A minibinder against a MaoC family dehydratase

A lysine projects from a helix of the MaoC family dehydratase from Dasania, offering a binder both a charged tip and a hydrocarbon stem. The site also takes in nearby strands and a loop bearing valine and glutamate.

Target sequence: MMPPLQLQAKDFASYLGKELGVSPWLLIDQQRVDQFAAVGGDQQWIHTDPERAAAQTNFGGSIAHGYLILALAPLLMSQVFTVTNGRMGVNRGFDKLRFINPLKVGDKLRLRLAVMAVAASVESEPAYIDVKYKLQFEGENYPKPVCVAELLKRWY

Starting minibinder, 75 residues: HREEVLRLVKTFVYAAKMGDDDVSSLVEPYRKIYDKIGDKALEESLEFVDELGLPEKLRERVKSNIRKAMELAKQ

Predicted complex (target, then binder):
């Protein structure tokens, strides 16, 4: 497994329009989905009852919450890069978020990450740099991504 | 292309404010701009730096880093 890229925030400029990297595969098991259902309050049987989901849907079992997939972005991004000189990174928002395909519980998920835009602010105190990332959440052996989004993150 | 130049100049200012004079990661972005507009890349960059109203010490530091990156981008 390759270690994460060690970057300073300005270094994202060299990746503009390029793929930054791909995280390792993460198994999405029923325990994780059940914990997310409890914390988030979405206890629908399609997520929490694998036997019923297998019997009553075409998914072949229970499925992960779309919001769980998105909530895994910090973990999966940390496996692609770390910012070594920043005090903090603040999520500013998402554009073009789409939940394309459900991820079946028991399948593996990874994040493919690219840099779409880089813009520094020089008039602000403290100074910051905004980076827009393309997020593609992929399922192992899935023909299409599970979720896609564009994340705006501000580094101080 | 003018907007691209300004964005890159601001990245140099950000880096200088962080105490970072290592221009290596900014060479390739600068090369892309140079490939589009040639020597105007440096000329416009230096004009933008002057227009930003930076303190003199920071201004000269940024200009020095930009010239260094441009020199490397031409190689």
């Amino acid at each position: 497994m390759m270690p994460p890229l060690q970057l300073q925030a300005k270094d994202f400029a060299s990746y503009l329009g390029k793929e930054l990297g791909v995280s390792p595969w993460l198994l999405i098991d029923q325990q994780r989905v059940d914990q997310f259902a409890a914390v988030g309050g979405d206890q629908q049987w399609i997520h929490t009852d694998p036997e019923r989901a297998a019997a009553q849907t075409n998914f072949g079992g229970s499925i992960a919450h779309g919001y769980l997939i998105l909530a895994l972005a910090p973990l999966l991004m940390s496996q692609v890069f770390t910012v070594t000189n920043g005090r903090m990174g603040v999520n500013r928002g998402f554009d073009k978020l789409r939940f394309i395909n459900p991820l079946k519980v028991g399948d593996k998920l990874r994040l493919r990450l690219a840099v779409m835009a880089v813009a520094a602010s020089v008039e602000s105190e403290p100074a910051y740099i905004d980076v827009k990332y393309k997020l593609q959440f992929e399922g192992e052996n899935y023909p299409k991504p599970v979720c896609v989004a564009e994340l705006l993150k501000r580094w101080y | 292309h003018r907007e691209e130049v300004l964005r890159l100049v601001k990245t140099f200012v950000y880096a200088a404010k962080m105490g970072d004079d290592d221009v290596s990661s900014l060479v390739e972005p600068y090369r892309k701009i140079y490939d589009k507009i040639g020597d105007k890349a440096l000329e416009e960059s230096l004009e933008f730096v002057d227009e930003l109203g930076l303190p003199e010490k920071l201004r000269e530091r940024v200009k020095s880093n930009i010239r260094k990156a441009m020199e490397l981008a031409k190689q």

All structures and binding outcomes here are computational estimates, and none has been measured.

At the start, target Lys10 meets binder Thr11, Ala15 and Asp20. From the binder's first helix, Tyr14 lies against target Ala9, Ala127, Tyr128 and Ile129, while Lys17 reaches the loop. Each round alters the template, the best design so far, and changes always refer to the binder.

Round 1, Lys17Arg + Pro29Val, brings a large predicted gain. Lys17 has a hydrogen bond to the backbone of target Val122 and a salt bridge to Glu125. Arginine keeps both, bonds to the Ser124 backbone too, and rests against Glu123 and Ala127. Its several hydrogen-bond donors plausibly suit this loop, although the two changes share the credit. On the second helix, Val29 retains proline's contact with target Ser14 but not Ala13. Binder Arg7 also gains target Leu16. Both changes enter the template.

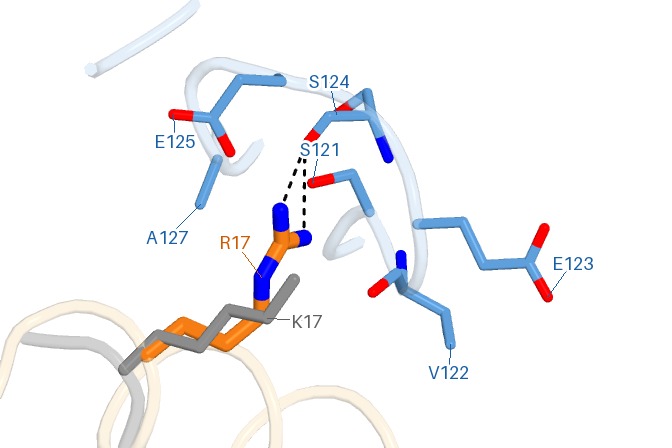
Lys17Arg beside the target loop from Ser121 to Ala127, with the old side chain gray, the new one orange and target residues blue. These views use one predicted model apiece and draw its polar contacts as dashes; the text goes by what most predictions agree on, which may be fewer bonds.

Round 2, Phe48Leu, leaves the prediction essentially level. Neither side chain at this third-helix position makes lasting contact with the target, and the template keeps phenylalanine.

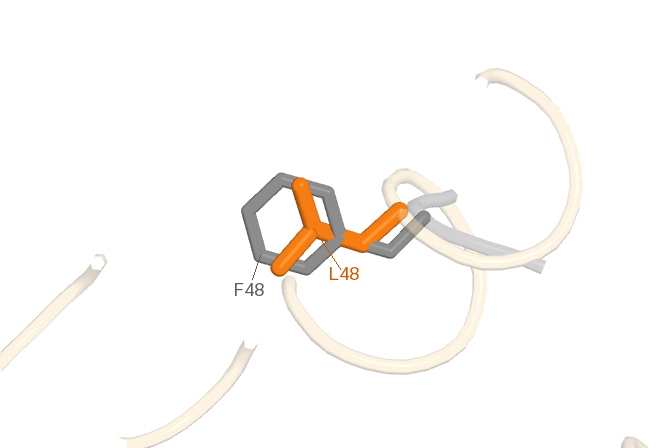
Phe48Leu, with no target residue near enough to draw.

With Arg7Trp + Lys10Gln in round 3, the modelled interface deteriorates sharply. Tryptophan touches target Leu16 as arginine does, while binder position 10 shifts from target Val122 to Ala120. That shift, or the removal of two positive charges, may outweigh the contacts gained elsewhere.

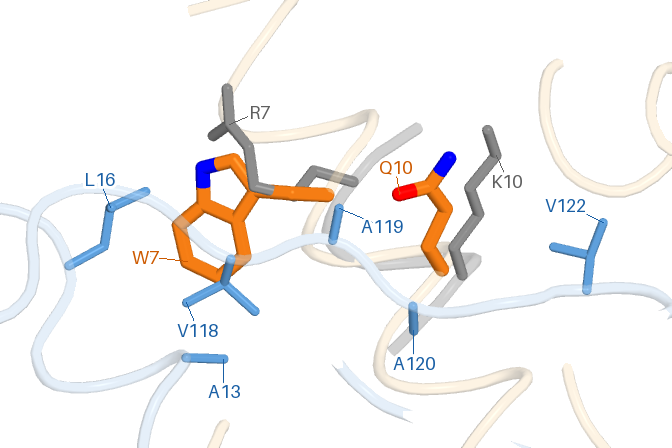
Arg7Trp + Lys10Gln near target Leu16, Ala120 and Val122.

Round 4, Arg7Lys + Arg17Asp, comes out far behind in the prediction. The binder cannot be placed reliably, so its new contacts are unknown. A likely difficulty is that short, negative aspartate cannot donate arginine's hydrogen bonds and would repel target Glu125.

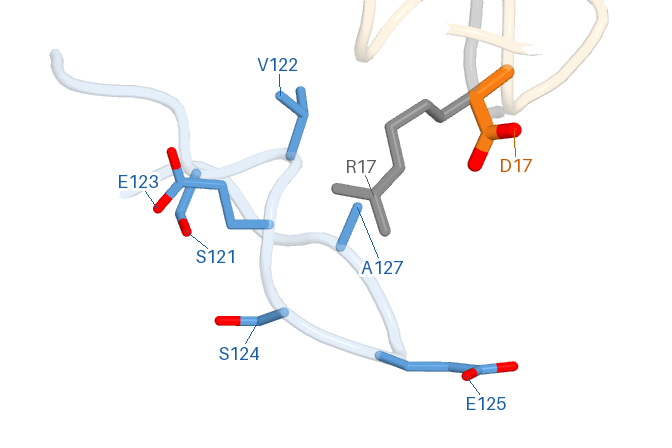
Arg17Asp beside target Val122, Ser124 and Glu125.

In round 5, Arg7Thr + Leu26Arg is expected to reduce affinity greatly. Position 7 trades target Leu16 for Val118. On the second helix, where leucine only grazes target Lys10 and Ala13, arginine brings a positive charge against that lysine. Binder Thr11 and Asp20 lose their packing with it, suggesting that repulsion contributes.

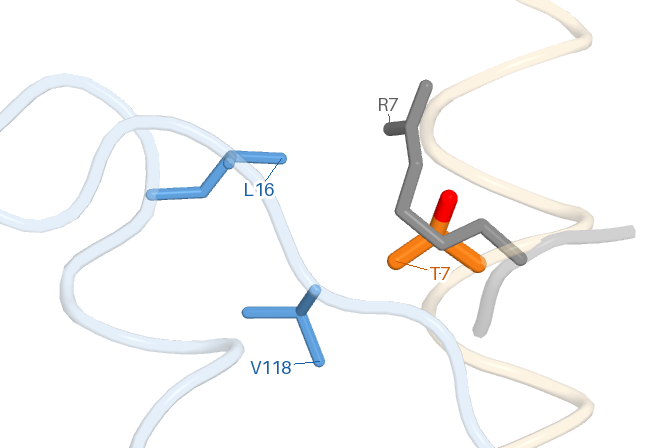
Arg7Thr near target Leu16 and Val118.

Round 6 tries Arg17Tyr and yields a large predicted loss. No dependable bound arrangement emerges. This single change shows that position 17 matters, presumably because a neutral ring cannot reproduce arginine's salt bridge and multiple backbone bonds.

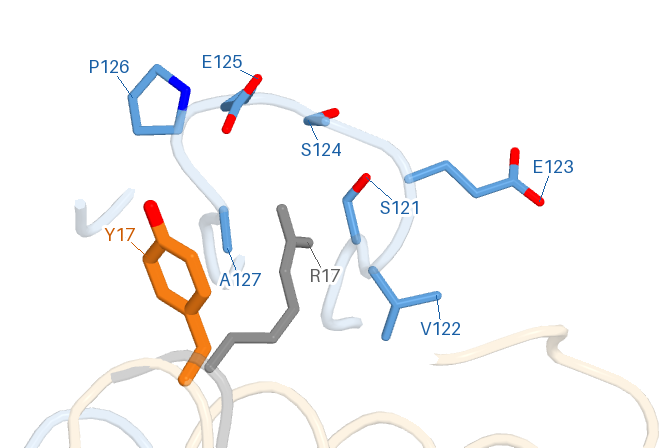
Arg17Tyr beside the target loop from Ser121 to Ala127.

Thr11Val, in round 7, comes out ahead in the prediction. Valine preserves the first helix's contact with target Lys10 and adds Ala13. A methyl replaces a hydroxyl with little difference in shape, which probably suits the nonpolar surface of a lysine stem and an alanine. Val11 joins the template.

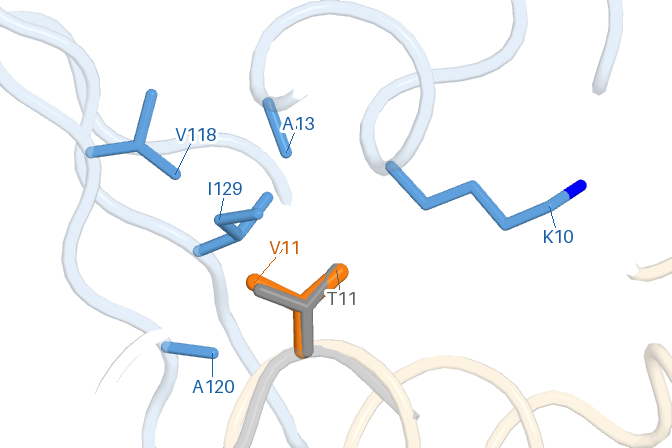
Thr11Val among target Lys10, Ala13 and Ile129.

Round 8, Leu26Ile, is expected to hurt. Leucine brushes target Lys10 and Ala13, whereas isoleucine brushes only Lys10. So small a difference hardly explains the result, though branching next to the backbone may fit the helix less well.

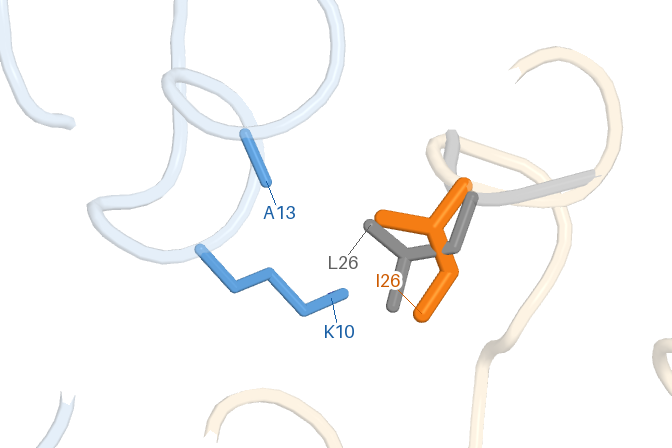
Leu26Ile near target Lys10 and Ala13.

Round 9 introduces Tyr14Phe + Ala15Asp, and the modelled interface deteriorates markedly. Phenylalanine retains tyrosine's partners except target Lys10. Aspartate forms a salt bridge with that lysine, which alanine scarcely reaches, but binder Asp20 stops packing against it and bonds to target Gln8. The missing hydroxyl, competition between the aspartates, or both could be responsible.

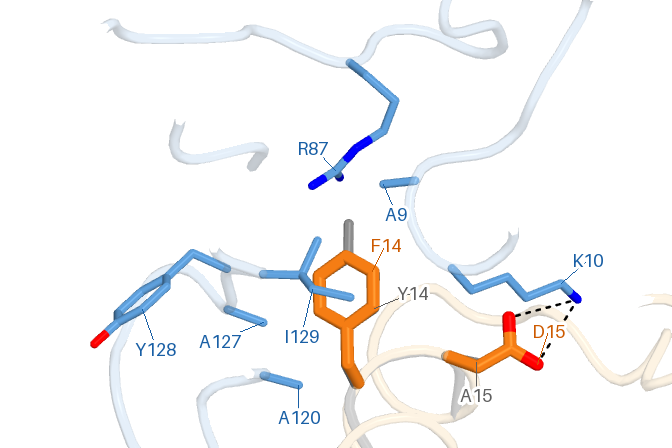
Tyr14Phe + Ala15Asp among target Ala9, Lys10, Tyr128 and Ile129.

In round 10, Arg17Lys + Val29Pro gives a predicted loss. Lysine holds the target's Val122 backbone and Ala127 but lacks arginine's links to Glu123, Ser124 and Glu125. Proline regains target Ala13, while binder Val11 exchanges Ala13 for Ile129 and Arg7 leaves target Leu16. The result agrees with round 1, again without separating the pair.

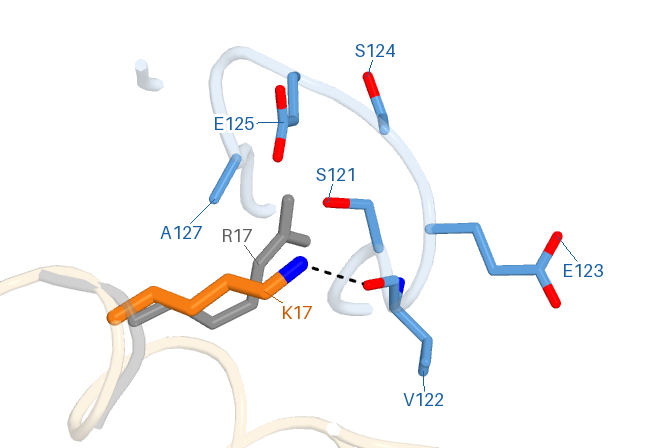
Arg17Lys beside target Val122, Ser124, Glu125 and Ala127.

With Met18Gln + Tyr30Met in round 11, the modelled interface improves. At the end of the first helix, Met18 simply leans on target Arg87, whereas glutamine, whose amide oxygen is a good acceptor, hydrogen-bonds to it. Position 30 has no persistent target contact before or after, but could act indirectly. Both changes are carried forward.

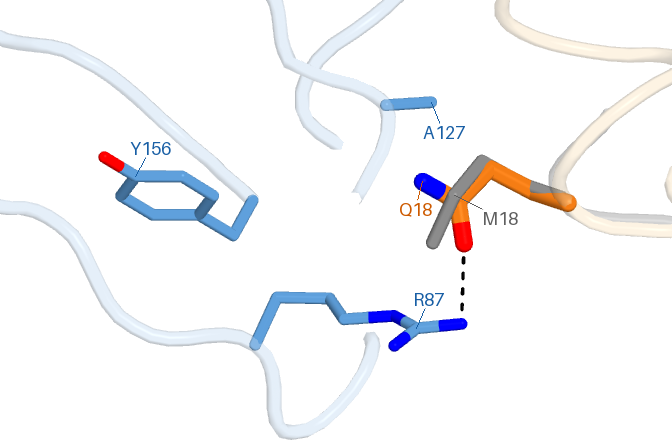
Met18Gln near target Arg87, Ala127 and Tyr156.

Round 12, Arg7Lys + Gln18Met, is expected to reduce affinity. Methionine gives up the bond to target Arg87 and only skims Asn85 and Ala127, while Lys7 leaves target Leu16 for a faint touch on Val118. This supports a role for Gln18 without isolating it.

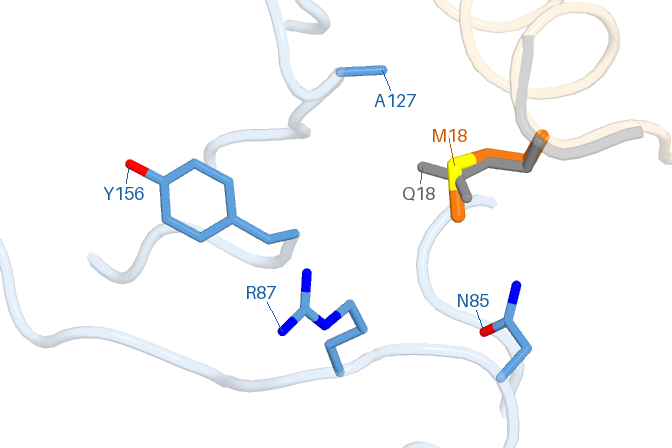
Gln18Met near target Asn85, Arg87 and Ala127.

Leu26Ile + Leu54Ile comes out behind in the prediction for round 13. Position 26 loses its light contacts, and binder loop position 54 stays at the fringe of target Val122. Binder Val11 and Ser25 also lose packing against target Lys10 and Asp11, respectively. Given round 8, Ile26 is the likelier cause.

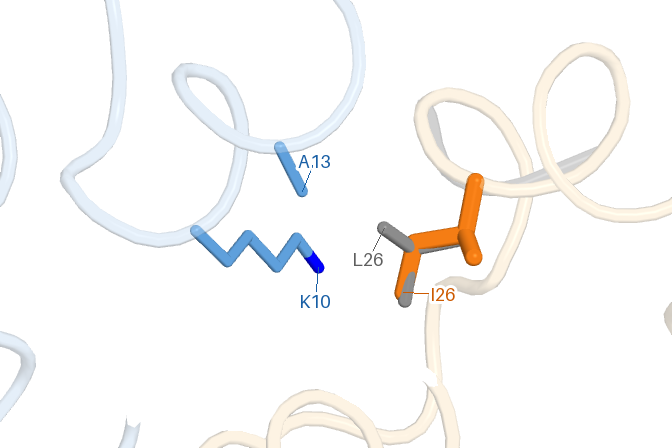
Leu26Ile beside target Lys10 and Ala13.

Round 14, Lys32Tyr, produces a predicted loss. It removes a second-helix positive charge close to target Lys18, which might seem helpful, but tyrosine finds no stable partner there. Binder Asp20 also loses its packing on target Lys10. The local contacts do not account for the outcome.

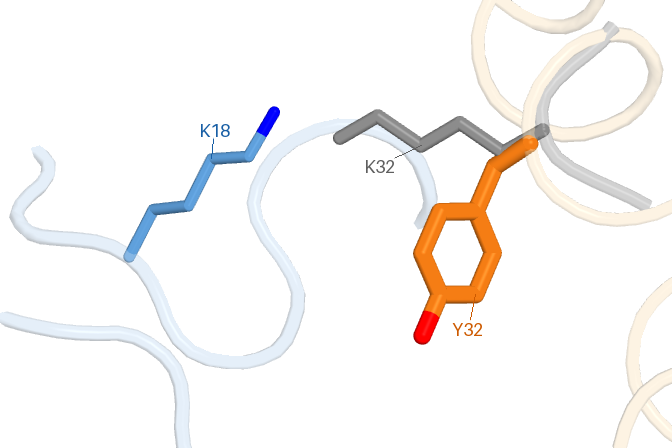
Lys32Tyr near target Lys18.

In round 15, Tyr14Leu + Arg17Glu is expected to hurt severely. The binder's position becomes too uncertain to read contacts from. Leucine probably cannot cover the tyrosine's broad patch, and glutamate would face an acidic target loop, but their separate costs are unknown.

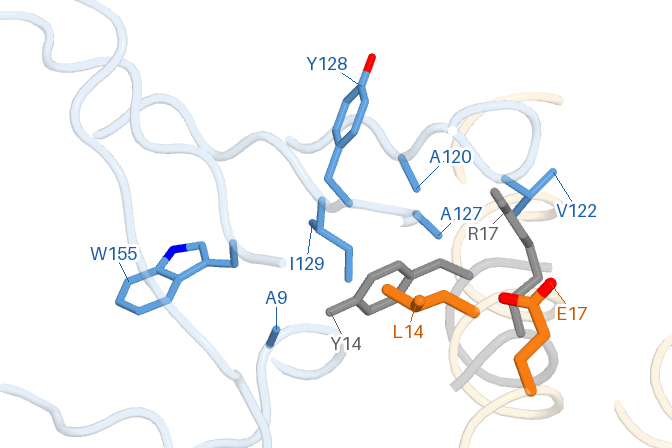
Tyr14Leu + Arg17Glu among target Ala9, Val122, Tyr128 and Ile129.

Round 16, Ala15Asp + Arg17Lys, falls far behind in the prediction. Asp15 again forms a salt bridge with target Lys10 as binder Asp20 bonds to target Gln8. Lys17 keeps its links to target Val122 and Glu125 but loses Ser124, and binder Tyr14 loses target Lys10 and Ala120. As in round 9, the added bridge accompanies a disturbance of existing contacts.

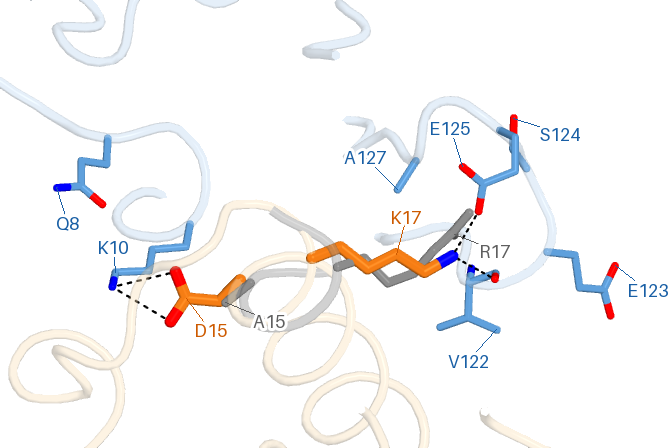
Ala15Asp + Arg17Lys near target Gln8, Lys10, Val122 and Glu125.

The best design is the template from round 11, carrying Thr11Val + Lys17Arg + Met18Gln + Pro29Val + Tyr30Met. It comes out far ahead of the start in the prediction, with a confidently modelled interface.

Final sequence: HREEVLRLVKVFVYAARQGDDDVSSLVEVMRKIYDKIGDKALEESLEFVDELGLPEKLRERVKSNIRKAMELAKQ

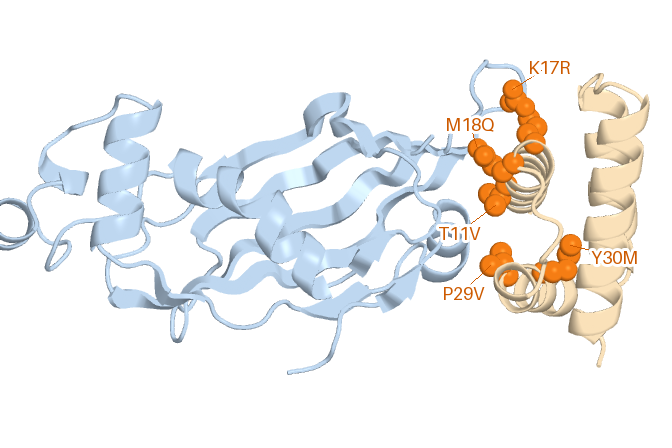
The final complex, with the target pale blue, the binder pale orange and side chains that differ from the start as orange spheres.

The predictions favor a first helix that spans the target's helix and loop. Arginine at binder position 17 supplies backbone hydrogen bonds and a charge to match target Glu125. Position 11 prefers nonpolar valine to threonine against target Lys10 and Ala13. Binder Tyr14 provides a broad aromatic surface, Gln18 a hydrogen-bond partner for target Arg87, and binder Arg7, Lys10 and Val29 further packing, although these were varied only in pairs. Binder Asp20 and the Asp22 backbone engage target Lys10, binder Ser25 bonds to target Asp11, and binder Val13 and Leu52 flank target Val122, all untested by substitution.

The predictions disfavor tyrosine at binder positions 17 and 32 and isoleucine at 26. On the weaker evidence of paired changes, they also discourage an acid or lysine at 17, aspartate at 15 and arginine at 26. Around the target's Lys10, they favor close nonpolar packing and the existing salt bridge over an added charge of either sign.